# A nanobody meets a response regulator domain, one variant at a time

The target, a response regulatory domain-containing protein from unclassified Candidatus Aminicenantes: MKFKILIVEDESIVALDIASLVKEMGYEVCGLVYSGEEALKVAERTSPDIVLLDIGLPGEVDGLTVAEQLKEKHQVAIVFLTGYTDETIETRLRSLQPLGILTKPVDDIAMKEILTKYNQAKK

The starting nanobody: EVQLVESGGGLVRAGGSLRLSCAASLRSDLLDLVTIGWFRQDPGKEREFVAAIRWSDGSTSYPDSVKGRFTISKDNARNAVYLQMNNLKPEDTAVYYCAVLANTGWDPERFGYWGQGTQVTVSS

The site centers on a target helix running through Ser12, Ile13, Leu16, Ala19, Ser20, Lys23 and Glu24. Beside it lie Leu32, on a strand, and the loop residues Asp10, Val29 and Tyr34. The nanobody's CDR1 covers the middle and far end of the helix, reaching Val29 and Leu32, while CDR3 covers its beginning and Tyr34.

All structures and effects here come from computation, and none has been confirmed by experiment. Numbering is sequential along each chain and follows no antibody scheme. Every mutation is in the nanobody, and each variant is built on and compared with the best design so far, called the reference.

## The two loops across the site

True or false: does Leu33Ile/Thr104Val/Asp107Val leave predicted binding almost unchanged? False; it deteriorates sharply. In the reference, Leu33 rests against target Val29 and Leu32, Thr104 hydrogen-bonds to the target's Leu32 backbone, and Asp107 to its Tyr34. Valine side chains cannot form hydrogen bonds, which may matter, but the variant has no reliable placement to inspect.

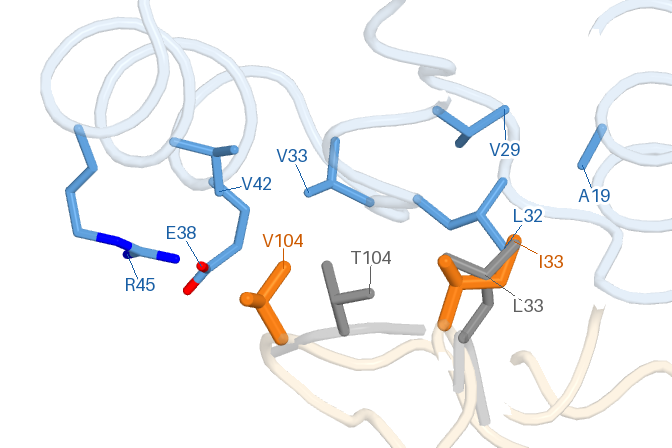
Thr104Val and Leu33Ile near target Val29, Leu32 and Val33, with old side chains gray, new ones orange and target residues blue. Each close-up shows one of several predicted models, with close polar atoms joined by dashes; the description keeps to bonds found in a majority of the models.

Will the modelled target be bound less tightly after Arg27His/Asp29Tyr/Arg110Ile? Yes, less tightly. Arg27 and Arg110 originally form salt bridges with target Glu24 and Asp10, respectively, and Asp29 lies against target Lys23. Removing these charges plausibly weakens the match, though the new arrangement is too uncertain to confirm it.

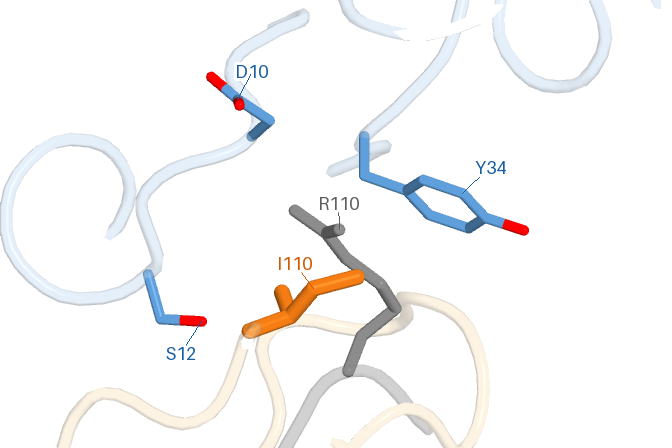
Arg110Ile beside target Asp10, Ser12 and Tyr34.

Would Arg27Asn/Leu33Ile/Asp107Gly help or hurt the predicted interaction? Hurt, and badly. Asparagine lacks the reach and charge that Arg27 offers target Glu24, and glycine has no side chain to offer target Tyr34. With no dependable pose, these effects cannot be separated from the reshaping of nanobody position 33.

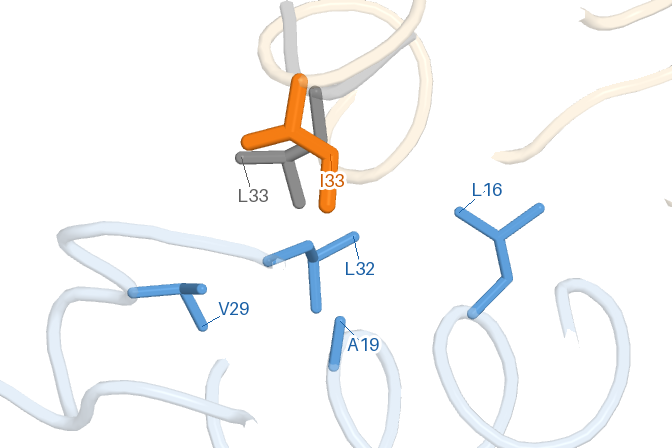
Leu33Ile near target Val29 and Leu32, with the variant laid onto the earlier pose.

Is Ala102Pro/Gly105Arg/Asp107Asn a tighter or a looser binder in the model? Much looser. In the reference, Ala102 nestles against target Ser12 and Leu16, while Gly105 just grazes target Leu32. Changing stiffness, bulk and charge together may disturb CDR3, but the variant never settles convincingly on the target.

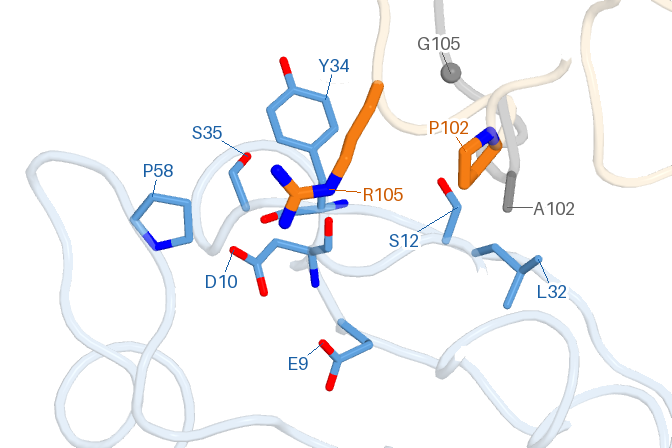
Ala102Pro and Gly105Arg near target Ser12, Leu32 and Tyr34, with the variant laid onto the earlier pose.

## The helix and its flanks

Is Arg27Lys predicted to gain affinity? No, affinity is about the same. Lysine keeps the salt bridge with target Glu24 but gives up arginine's hydrogen bond to target Ser20. In this setting, the positive charge seems sufficient.

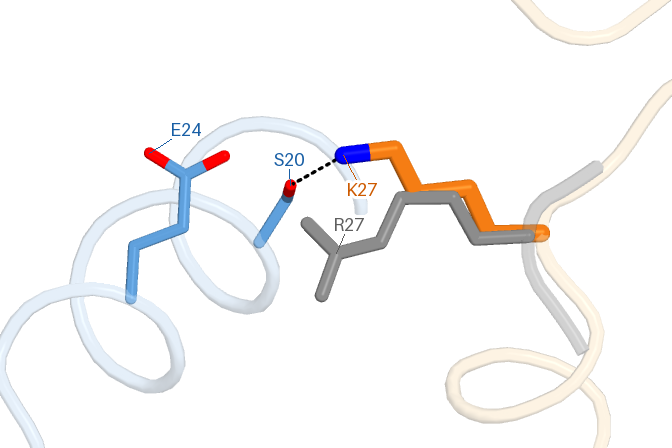
Arg27Lys beside target Ser20 and Glu24.

Is Ala102Glu tolerated without loss of predicted affinity? Yes, with little change. The nanobody shifts, and position 102 leaves target Ser12 and Leu16 for Val33 and Tyr34, hydrogen-bonding to the Tyr34 backbone but nearing the like charge of target Glu38. Nanobody Asp29 gains a salt bridge with target Lys23, while Arg110 loses its own with target Asp10. The gains and losses apparently cancel, and the starting design remains the reference.

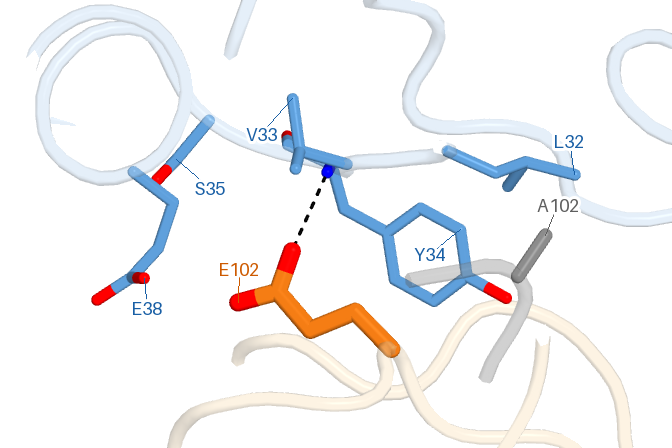
Ala102Glu near target Val33, Tyr34 and Glu38, with the old binder laid onto the new pose.

True or false: does Asp29Tyr/Leu30Trp/Ala102Tyr make little difference to modelled binding? False; binding falls steeply. Leu30 normally fits against target Ala19, Ser20 and Lys23, and the other two positions also touch the helix. Three large aromatics may simply crowd this surface, although no trustworthy pose emerges to show it.

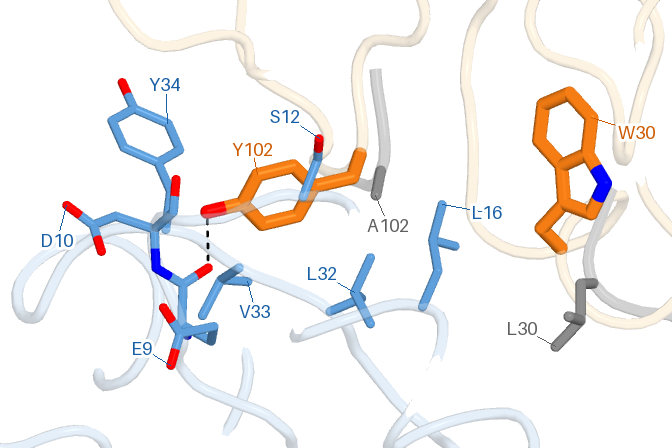
Ala102Tyr and Leu30Trp near target Ser12, Leu16, Leu32 and Tyr34.

Should we expect a weaker hold on the target after Asn103Gly/Gly112Ala/Tyr113Trp? No, a tighter one, and this becomes the reference. Tyr113 met only target Ile13, whereas the broader tryptophan covers Ser12, Ile13 and Leu16. The new Ala112 methyl also reaches target Ile13.

Gly103 gives up asparagine's contact with target Tyr34, though nanobody Trp106 gains a backbone hydrogen bond there, and Arg110 loses its salt bridge with target Asp10. Better burial of the helix's hydrophobic face is a likely explanation, but the three mutations share the credit.

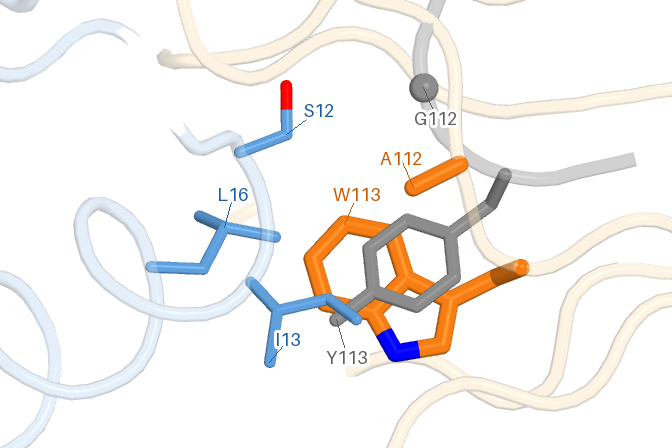
Tyr113Trp and Gly112Ala against target Ser12, Ile13 and Leu16.

Would Leu30Pro/Leu33Ile/Asp107Tyr help or hurt the computed interaction? Hurt, severely, leaving no credible pose. Asp107 only brushes target Tyr34 in this reference, but both leucines make real contact, Leu30 with the helix and Leu33 with target Val29 and Leu32. Proline and a beta-branched isoleucine could distort that part of CDR1.

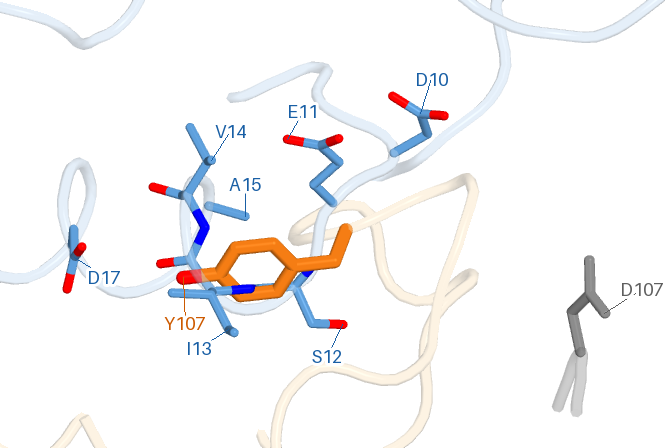
Asp107Tyr near target Asp10, Ser12 and Ile13, with the variant laid onto the earlier pose.

On the current reference, is Arg27Lys predicted to bind more tightly or more loosely? More loosely. Again the salt bridge to target Glu24 survives and the hydrogen bond to target Ser20 goes. This time nanobody Trp106 also loses its backbone bond to target Tyr34. A swap that was neutral earlier evidently depends on the surrounding design.

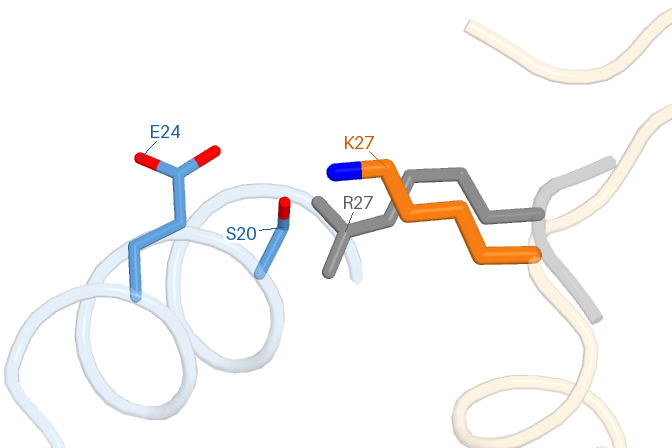
Arg27Lys next to target Ser20 and Glu24.

## CDR3 between Ser12 and Tyr34 of the target

Does Ala102Pro alone raise predicted affinity? Yes, and it is carried forward. Proline keeps alanine's contact with target Ser12 and Leu16, yet the backbone hydrogen bond to Ser12 disappears, as does the bond from nanobody Trp106 to target Tyr34. The contacts do not explain the gain; the ring may steady the loop.

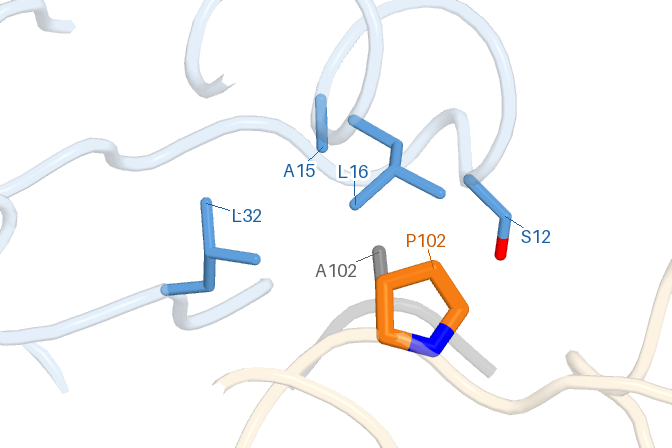
Ala102Pro beside target Ser12, Ala15, Leu16 and Leu32.

Is Leu101Ala/Pro102Ala/Thr104Gly tolerated without loss of modelled affinity? Yes, and affinity even improves, making this the reference. The restored Ala102 leaves target Leu16 but forms backbone hydrogen bonds with target Ser12 and Tyr34. Positions 101 and 104 skim the target both before and after, so trimming them may let the loop seat differently. Nanobody Leu30 also trades target Ala19 for Leu16, and Ala112 regains target Ile13. No single mutation can claim the improvement.

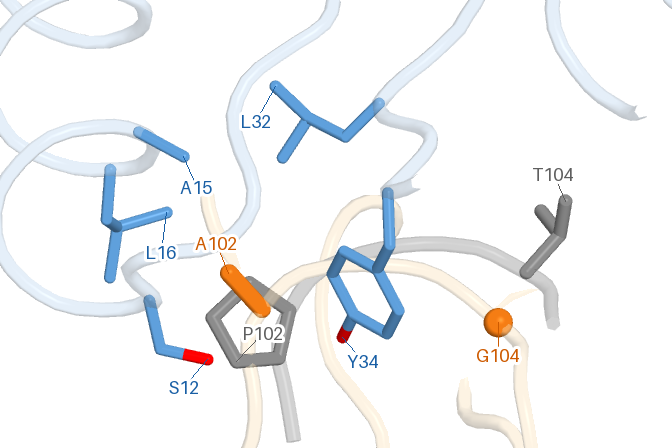
Pro102Ala and Thr104Gly near target Ser12, Leu32 and Tyr34.

## CDR1 and the target's Lys23

True or false: is Asp29Asn nearly neutral for predicted binding? False; binding weakens. Both residues lie against target Lys23 and make a backbone hydrogen bond with it. Their shapes are similar, so the lost negative charge is the natural suspect, even though the reference shows no salt bridge here.

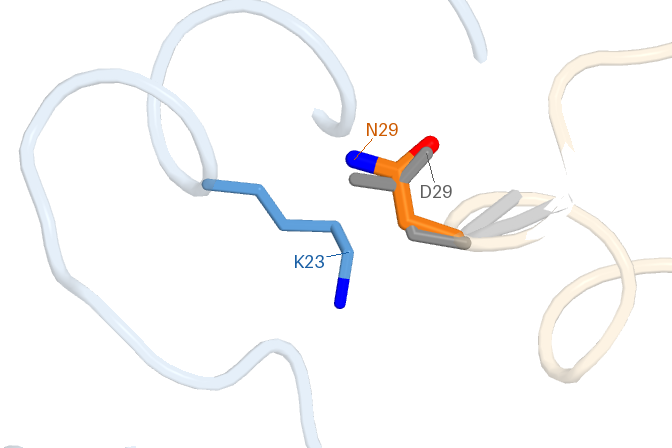
Asp29Asn beside target Lys23.

Will Leu31Phe loosen the modelled grip on the target? No, it tightens it, and the mutation is kept. Neither leucine nor phenylalanine touches the target consistently. Elsewhere, nanobody Arg27 now leans against target Ser20, and Ala102 against target Leu32. The ring may act indirectly by supporting the binding loops.

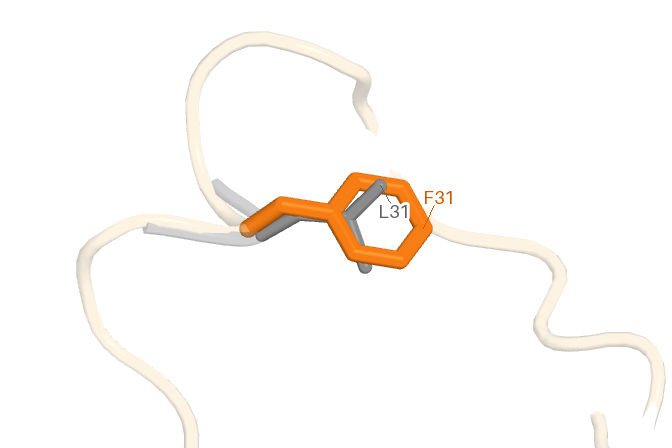
Leu31Phe, with no target residue close enough to be drawn.

Would Asp29Leu help or hurt predicted binding? Hurt. Leucine preserves the backbone bond and contact with target Lys23, but nanobody Leu30 slips off that lysine and Arg27 stops leaning on target Ser20. Ala102 picks up target Leu16, to no net benefit. As with asparagine, the result suggests that a negative charge suits this spot.

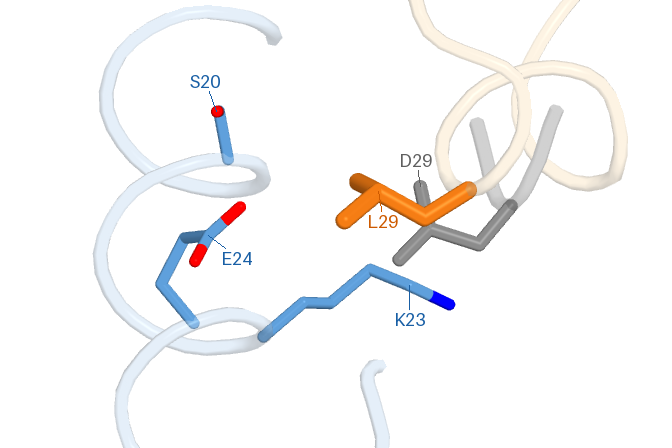
Asp29Leu near target Ser20, Lys23 and Glu24.

## Around the target's Ile13 and Leu16

Is the Ala112Lys variant expected to be a tighter or a looser binder? Looser. Lysine retains alanine's contact with target Ile13 and adds Ser12, so lost contact is not the cause. A long, charged side chain may be costly beside this hydrophobic patch.

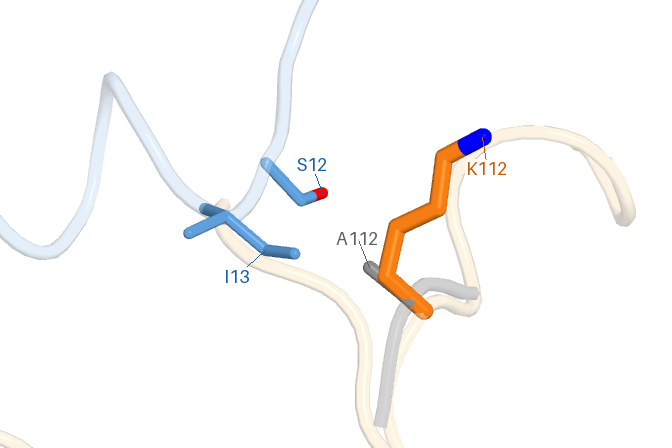
Ala112Lys against target Ser12 and Ile13.

Does Gly103Ser/Ala112Gly/Trp113Tyr bring a gain in computed affinity? No, it reduces affinity greatly. Ser103 stays as marginal as glycine, but Gly112 loses target Ile13, Tyr113 keeps target Ile13 and Leu16 while missing Ser12, and nanobody Leu30 lets go of Leu16. This nearly reverses the earlier triple gain, supporting the idea that covering this patch matters.

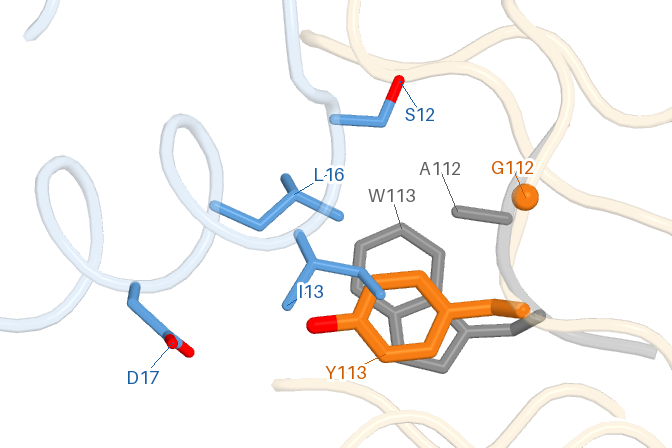
Trp113Tyr and Ala112Gly near target Ser12, Ile13 and Leu16.

Is Asp29Gly/Val34Ile/Ala102Pro tolerated without loss of predicted affinity? No, much is lost. Gly29 keeps only the backbone bond to target Lys23, while nanobody Ile34 meets target Leu16 just as valine did. Pro102 still touches target Ser12 but loses the backbone bonds to Ser12 and Tyr34 and the contact with Leu32. Proline helped in an earlier loop; here its effect is tangled with the other mutations.

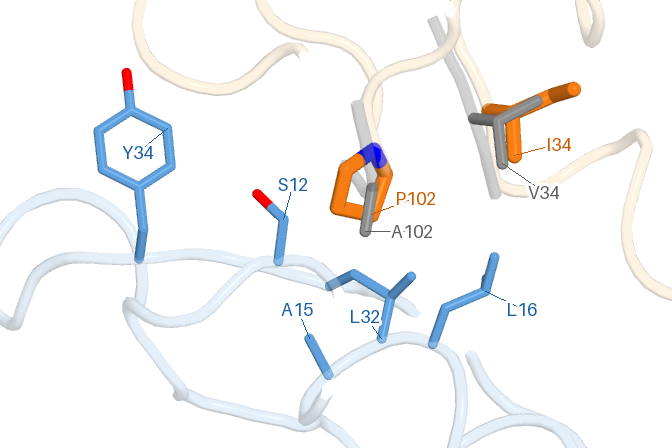
Ala102Pro and Val34Ile near target Ser12, Leu16, Leu32 and Tyr34.

## What this target wants

The best design carries Leu31Phe/Leu101Ala/Asn103Gly/Thr104Gly/Gly112Ala/Tyr113Trp. It has a confidently modelled interface and is predicted to bind far better than the start.

Its sequence: EVQLVESGGGLVRAGGSLRLSCAASLRSDLFDLVTIGWFRQDPGKEREFVAAIRWSDGSTSYPDSVKGRFTISKDNARNAVYLQMNNLKPEDTAVYYCAVAAGGGWDPERFAWWGQGTQVTVSS

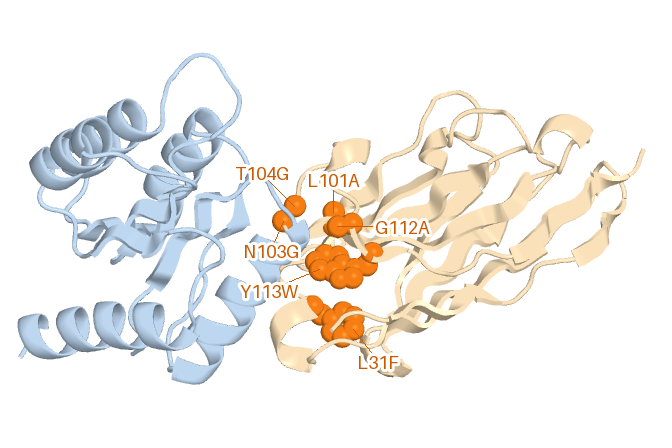
The final complex, with the target pale blue, the nanobody pale orange and side chains that differ from the start as orange spheres.

The predictions favor nonpolar cover along the target helix, with nanobody Trp113 and Ala112 over its Ile13 end and Leu30 and Val34 at its Leu16. Nanobody Leu33 extends that cover to target Val29 and Leu32. At the far end they favor complementary charges, with Arg27 facing target Ser20 and Glu24, and Asp29 beside target Lys23.

In CDR3, the predictions favor small residues from 101 to 104, with Ala102 making backbone hydrogen bonds to target Ser12 and Tyr34. Nanobody Arg110 meets the same two residues, and the preferred phenylalanine at 31 seems to help from behind the interface.

They argue against neutralizing Asp29, placing lysine at 112, or shrinking 112 and 113 together. Lysine at 27 and proline at 102 depend on context. Piling on aromatics at 29, 30 and 102 fares poorly, as does every variant altering Leu33 or Asp107, although neither of those two is changed alone.